# Editing a minibinder against a Microviridae nonstructural protein

The starting design is a 93-residue minibinder that rests mainly through its second and third helices on a nonstructural protein from unclassified Microviridae.

Target sequence: MILTIVATRDIKANAFAQPQFVQNIGHYMRAFSDEVNRKDENNLLWKHPEDFEIYELGKYDDNTAEFILHDKPKQLGVATNYVITKQ

Starting design: SKSASEIAREFVRFLAENGDDPSGNPEAERLMAELAREMGPIGEEEVRFVDEDGNEQTQPRVDALFYLTLKHPGLLRRFLRELAERLEEAERQ

Structure prediction before any mutation:
């Protein structure tokens, strides 16, 4: 199975969080969009979307343990662009 | 405020005018997020699409929207037109 390697970047800290390995990147990004808009005082994506970006680092084959990394992190999205202000 | 079908048509126009890969574009990301939230039950209907390896997949429309925008933008405009038509049908009921 080929997994997509994703990591959130905290712009203020200039650091990437621990990567996640996801089977379905479309579903993952839907969940990311939902999380940006989920009101919760403990949810930093909602509280401070301006601090976060999401990147794809590459692929991982769980049959061979091979990593196929991009030359550079590929930006998948900027959290502020997912904020839905209509409500 | 815009209906889901209007947002889908706006996204089609955006792609036609910009002709480019929409990934990372702020306007495309906003349209994608707004459309995903406005689709309602239509977003959970399954559709077939082609993944980046050329294989057919079957997933909810909302998951397909995010995938095609990021990984297969050449199919996105047709997908959005079909989605807009489905949404217009639902909105007439």
């Amino acid at each position: 199975m080929i997994l997509t390697i994703v990591a959130t970047r905290d712009i203020k800290a200039n650091a990437f969080a621990q990567p996640q390995f996801v089977q379905n990147i479309g579903h993952y990004m839907r969940a990311f969009s939902d999380e940006v808009n989920r009101k919760d005082e403990n949810n930093l994506l909602w509280k401070h979307p301006e601090d976060f970006e999401i990147y794809e680092l590459g692929k991982y084959d769980d049959n061979t343990a091979e990593f196929i990394l991009h030359d550079k992190p590929k930006q998948l999205g900027v959290a502020t662009n997912y904020v839905i202000t209509k409500q | 405020s815009k209906s889901a079908s209007e947002i889908a048509r706006e996204f089609v126009r955006f792609l036609a005018e910009n002709g480019d890969d929409p990934s990372g574009n702020p306007e495309a990301e906003r349209l994608m997020a707004e459309l995903a939230r406005e689709m309602g039950p239509i977003g959970e209907e399954e559709v077939r699409f082609v993944d980046e390896d050329g294989n057919e997949q079957t997933q909810p429309r909302v998951d397909a929207l995010f995938y095609l925008t990021l990984k297969h933008p050449g199919l996105l405009r047709r997908f959005l037109r079909e989605l807009a038509e489905r949404l217009e049908e639902a909105e007439r009921q």

Binder helix 2 lies along the target's Asn81, Tyr82 and Ile84, while helix 3 covers the target helix from Ile25 to Ser33. All structures here are modeled, and every statement about binding is a prediction from those models rather than a measurement. Edits are always to the binder, and each design is compared with the running best, initially the starting design.

## Helix 3 and the face of helix 2

What does K71T do in helix 3? Predicted binding is weaker. Lys71 packs against the target's Ile25 and forms a salt bridge with its Glu56, despite lying near its positive Lys59 and Lys74. Threonine only grazes Ile25, and two polar contacts elsewhere disappear.

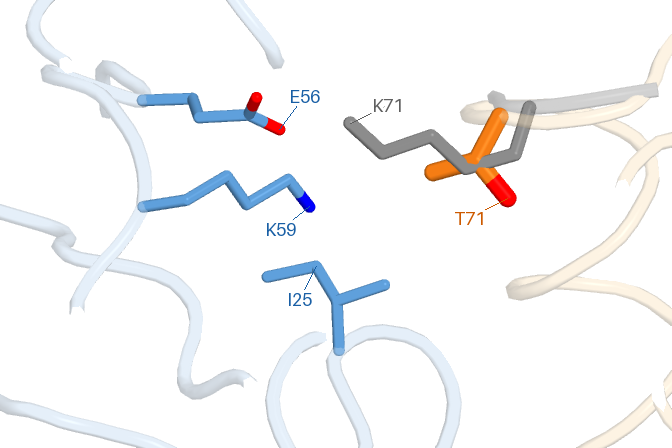
K71T beside the target's Ile25, Glu56 and Lys59, with the old side chain gray, the new one orange and target residues blue. Throughout, dashed lines are the polar contacts of just the one model drawn; a bond that most other predictions lack is treated as absent in the text.

How does A33D fare in helix 2? It is expected to hurt badly. Ala33 sits against the target's Tyr82, and with aspartate the model finds no reliable placement for the binder. This spot probably lacks room for a larger, charged group.

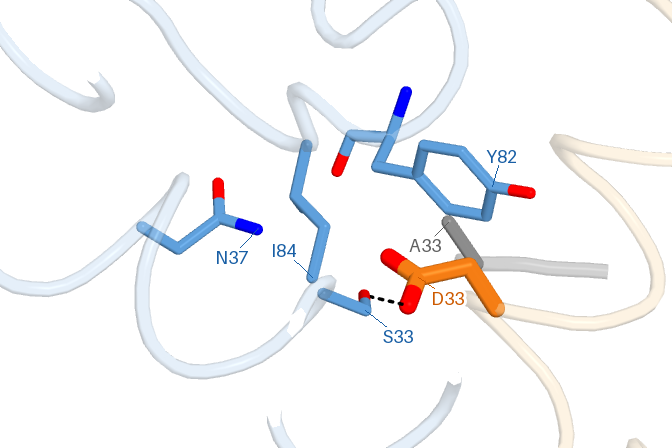
A33D near the target's Ser33, Asn37, Tyr82 and Ile84.

What about R37F, one turn along? Predicted binding is much weaker. Arg37 pairs with the target's Asp34 and touches its Asn37 and Ile84. With phenylalanine, the binder's position becomes uncertain, leaving no dependable contacts to interpret.

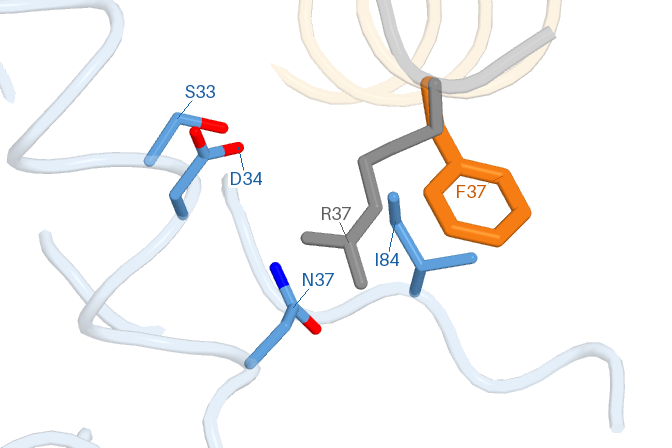
R37F laid onto the earlier design's pose, near the target's Asp34, Asn37 and Ile84.

And R37H? This edit is expected to help, and joins the running best. Histidine keeps only the packing against the target's Ile84, so the salt bridge is dispensable. A compact polar ring may suit these partly polar surroundings better than long arginine or greasy phenylalanine.

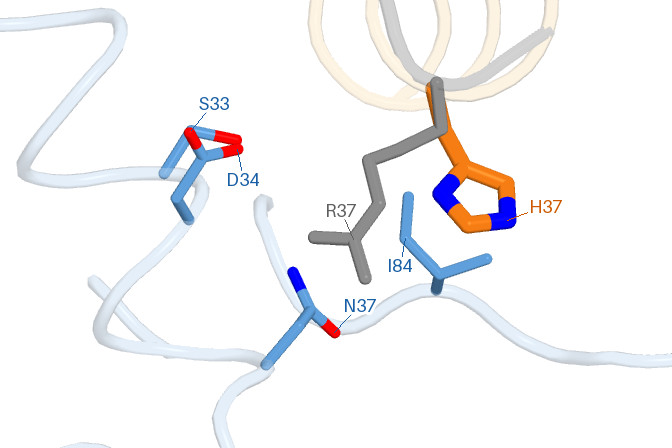
R37H near the target's Asp34, Asn37 and Ile84.

Back in helix 3, what follows from K71A? Predicted binding is about the same, and lysine stays. Alanine gives up both the attraction to the target's Glu56 and the repulsion from its Lys59, which may cancel. The contacts do not explain why threonine fares worse, though that comparison uses an earlier running best.

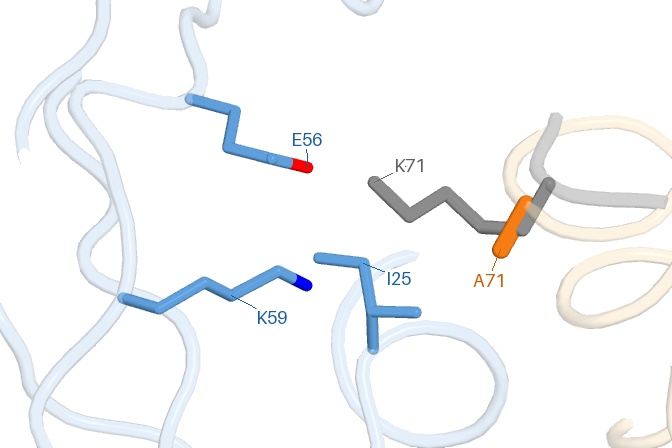
K71A beside the target's Ile25, Glu56 and Lys59.

What happens with E29F+E34Q in helix 2? Predicted binding is stronger, and both edits carry forward. Phe29 trades glutamate's hydrogen bonds to the target's Val78 backbone and Asn81 for packing against Leu76, Gly77 and Asn81. Where Glu34 only brushes the target's Ile84, Gln34 packs against Ile84 and Thr85 and hydrogen-bonds to the Thr85 backbone. This design cannot divide the credit between them.

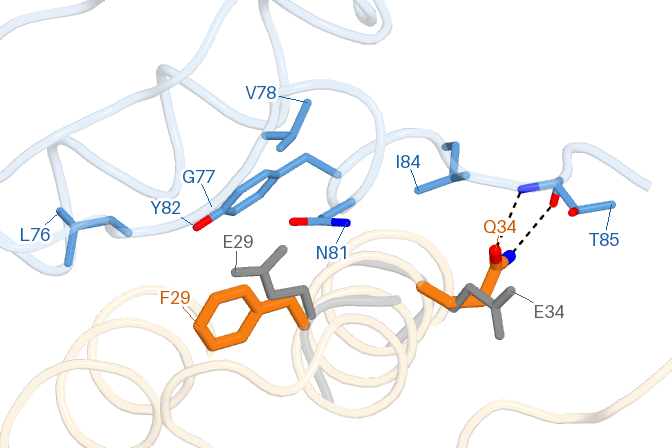
E29F+E34Q along the target's Leu76, Gly77, Asn81, Ile84 and Thr85.

## The middle of helix 3

What is the effect of L70A? It is expected to hurt considerably. Leu70 rests on the target's Met29. Alanine still reaches Met29, also touches Ile25 and makes a backbone hydrogen bond to Lys74, but the binder's Phe29 and Gln34 each lose a contact. The binder may be shifting to fill the space leucine leaves.

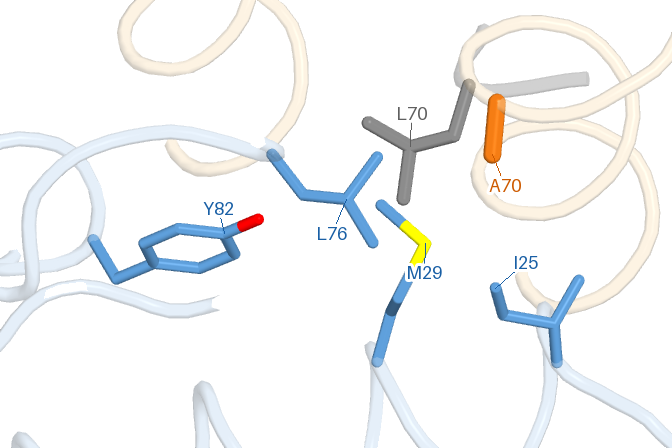
L70A near the target's Ile25, Met29, Leu76 and Tyr82.

How does F66N compare? Predicted binding is weaker. Phe66 spans the target's Gly26, Met29, Arg30, Ser33 and Tyr82. Asparagine keeps only Gly26 and Met29, and its new hydrogen bond to the Gly26 backbone apparently cannot replace the ring's broad coverage.

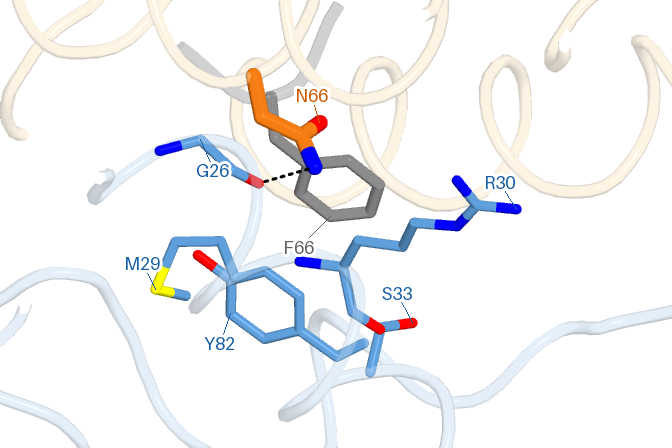
F66N among the target's Gly26, Met29, Arg30, Ser33 and Tyr82.

## Around the target's Ile84 and Thr85

What does E38S do in helix 2? It is expected to hurt. Glu38 only skims the target's Thr85, and serine makes no lasting contact. The binder's His37 gains contacts, but its Gln34 loses hold of Thr85, suggesting an indirect cost.

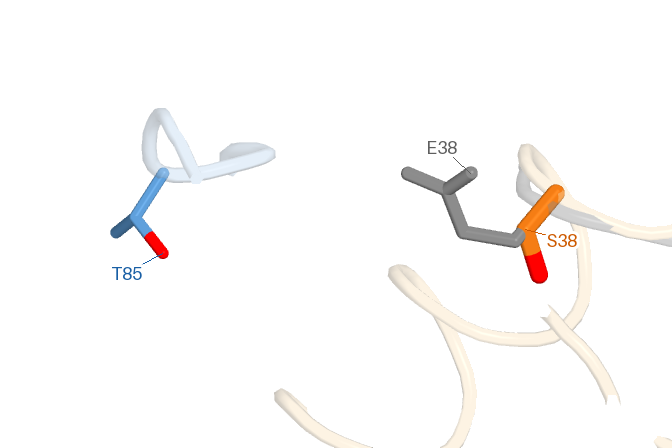
E38S near the target's Thr85.

And Q34R, a turn earlier? Predicted binding weakens. Arginine loses glutamine's packing and hydrogen bond at the target's Thr85 and hardly reaches Ile84. The shorter, neutral amide seems better matched to this stretch of backbone.

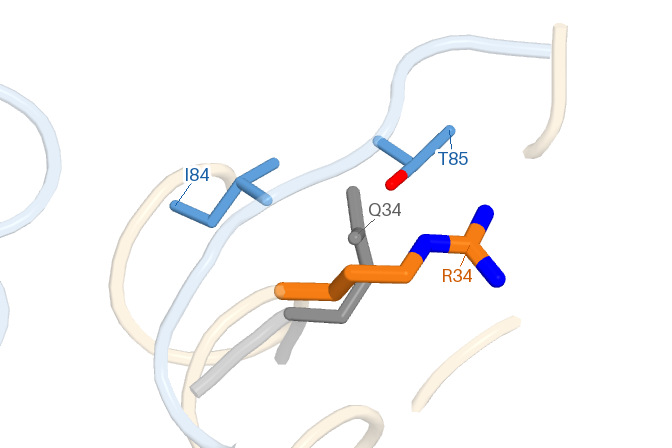
Q34R beside the target's Ile84 and Thr85.

## Around the target's Arg30 and Tyr82

What comes of V62A in helix 3? It is expected to help, and enters the running best. Valine and alanine both pack against the target's Arg30, so the contacts offer no clear explanation. Alanine's greater preference for helices, or extra room for Arg30, could contribute.

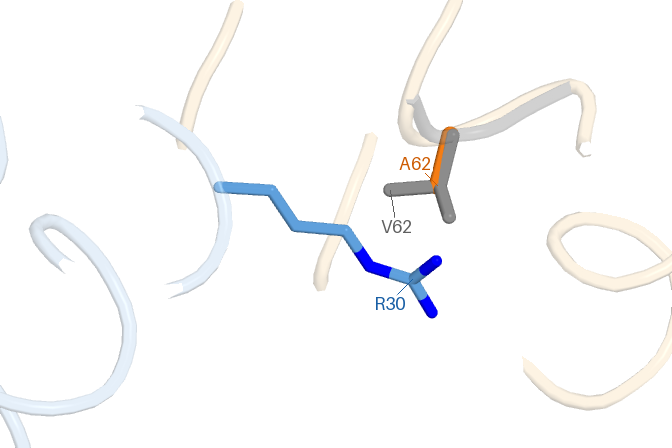
V62A against the target's Arg30.

How does A33W fare? Predicted binding is far weaker. Beyond alanine's contact with the target's Tyr82, tryptophan reaches Ser33, Asn37 and Ile84 and adds hydrogen bonds. Yet the backbone hydrogen bond from binder Arg30 to target Asn81 breaks, as does Gln34's bond to the target's Thr85. The bulky ring probably wedges helix 2 away.

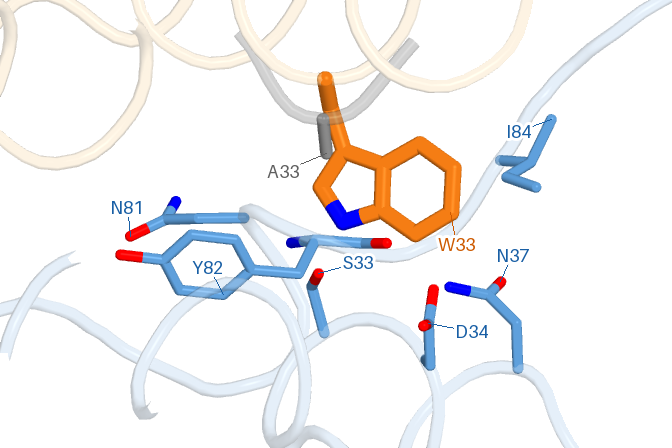
A33W among the target's Ser33, Asn37, Asn81, Tyr82 and Ile84.

What about its neighbor, with M32W? This edit is expected to hurt greatly. Tryptophan touches the target's Tyr82 as methionine does, but the backbone bond to target Asn81 is lost, along with some packing by the binder's Gln34 and Phe66. A rigid ring may fit poorly where a flexible chain can adapt.

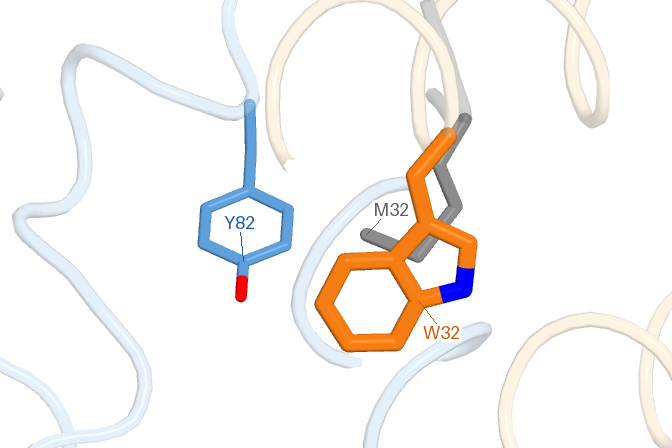
M32W against the target's Tyr82.

## Binder positions 34 and 66

What does Q34R do now that Ala62 is present? Predicted binding is again weaker. This time arginine packs against the target's Ile84, but it still lacks glutamine's contacts with Thr85, which supports the idea that they matter.

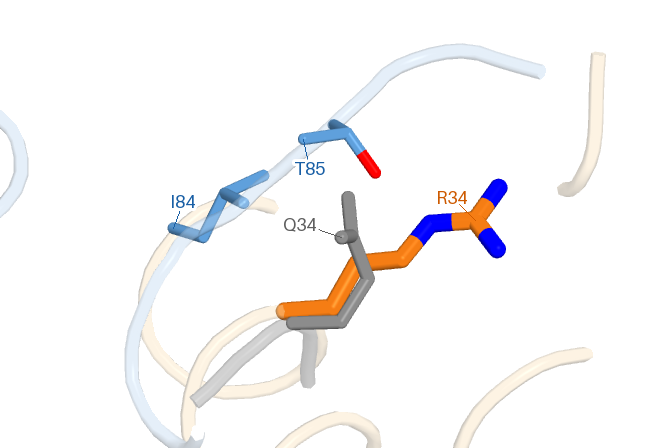
Q34R next to the target's Ile84 and Thr85.

Where does F66D lead? It is expected to hurt severely. Of the ring's partners on the target, aspartate keeps only Gly26 and Arg30, and the salt bridge between binder Glu44 and target Arg30 disappears. As with asparagine, coverage shrinks, and burying a charge probably adds to the cost.

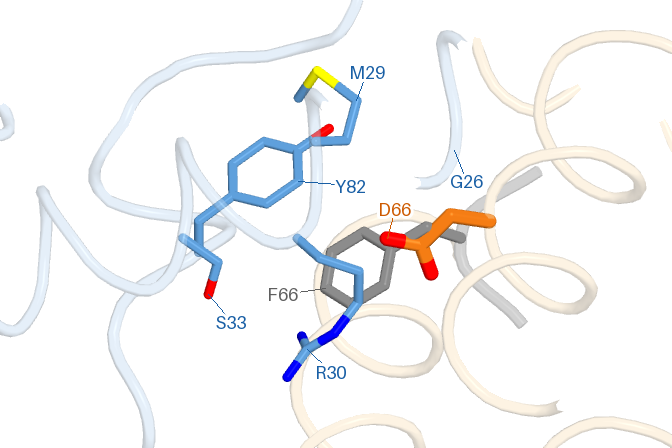
F66D among the target's Gly26, Met29, Arg30, Ser33 and Tyr82.

## The target's Tyr82 and Ile25

What is the result of M32F? Predicted binding is much weaker. Phenylalanine retains methionine's contact with the target's Tyr82, while binder Gln59 loses its hydrogen bond to target Asn24. That small change hardly explains so large a drop, but it echoes the tryptophan result.

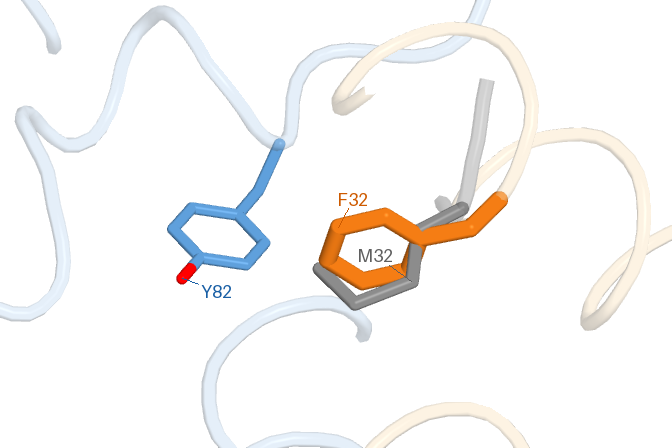
M32F against the target's Tyr82.

How does M32L+Y67F compare? The pair is expected to hurt. Leu32 has only a glancing contact with the target's Tyr82, while Phe67 packs against its Ile25 just as tyrosine does. The looser fit at 32 is a plausible cause, but neither edit is tested alone.

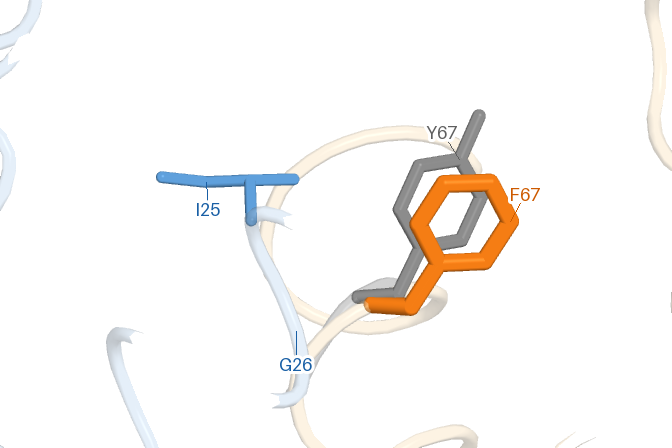
Y67F beside the target's Ile25 and Gly26.

What happens with F66L+L70W in helix 3? Predicted binding is far weaker. Both original residues cover the target's Met29, and with the replacements no trustworthy binding arrangement emerges. Lost coverage at 66, crowding at 70, or both could be responsible.

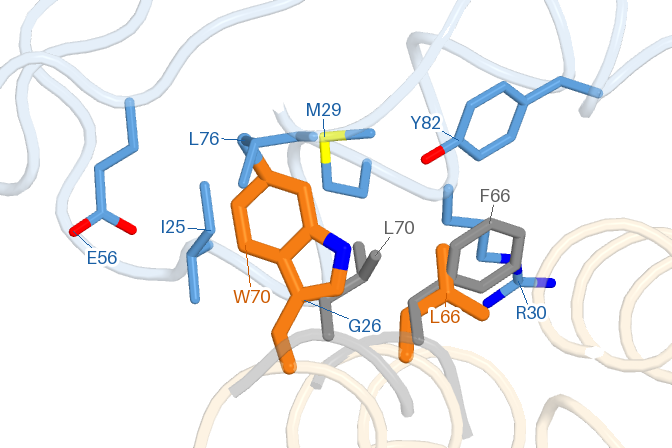
F66L+L70W near the target's Ile25, Gly26, Met29, Arg30 and Tyr82.

And F29M+K71R? Predicted binding is essentially unchanged, so neither edit is kept. Met29 preserves the contact with the target's Asn81 and adds Tyr82, which binder Phe66 stops touching. Arg71 reproduces lysine's packing, salt bridge and nearby repulsions. Both swaps look tolerable, though opposing effects could be hidden.

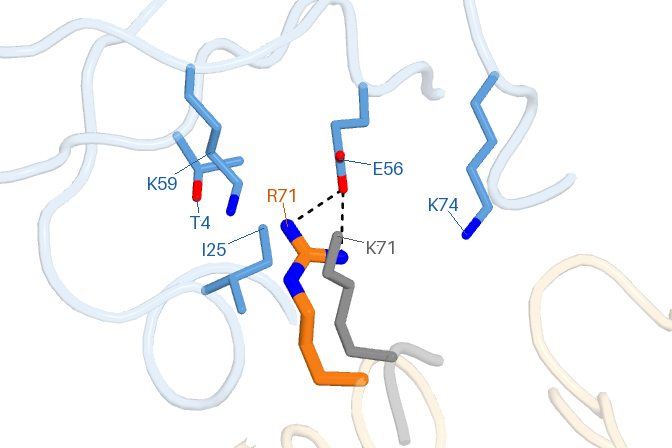
K71R near the target's Ile25, Glu56, Lys59 and Lys74.

## What this target wants

The best design overall carries E29F+E34Q+R37H+V62A. Its predicted binding is much stronger than that of the starting design, and its interface is modeled with confidence.

Final design: SKSASEIAREFVRFLAENGDDPSGNPEAFRLMAQLAHEMGPIGEEEVRFVDEDGNEQTQPRADALFYLTLKHPGLLRRFLRELAERLEEAERQ

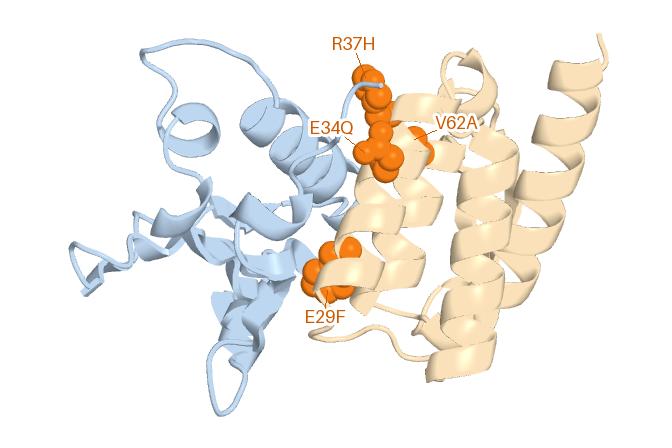
The final complex, with the target pale blue, the binder pale orange and side chains that differ from the start as orange spheres.

On binder helix 3, the predictions favor a broad aromatic ring at 66 and leucine at 70 over the target's Met29, with a small alanine at 62. Around the target's Tyr82, they favor flexible methionine at binder position 32 and alanine at 33. Toward its Ile84 and Thr85, they favor histidine at 37, glutamine at 34 and retaining glutamate at 38.

Binder position 29 appears to accept phenylalanine or methionine, each tested alongside another edit. Position 71 tolerates alanine and probably arginine, though threonine fares worse. The binder's Glu44, Glu52, Gln59 and Asp63 supply polar contacts in the final model but are never edited, so their importance is untested.

The predictions argue against aromatic rings at 32, bulk or negative charge at 33, arginine at 34, phenylalanine at 37, small polar residues at 66 and trimming 70 to alanine. Extra contacts from one side chain appear to be worth little when they displace the rest of the interface.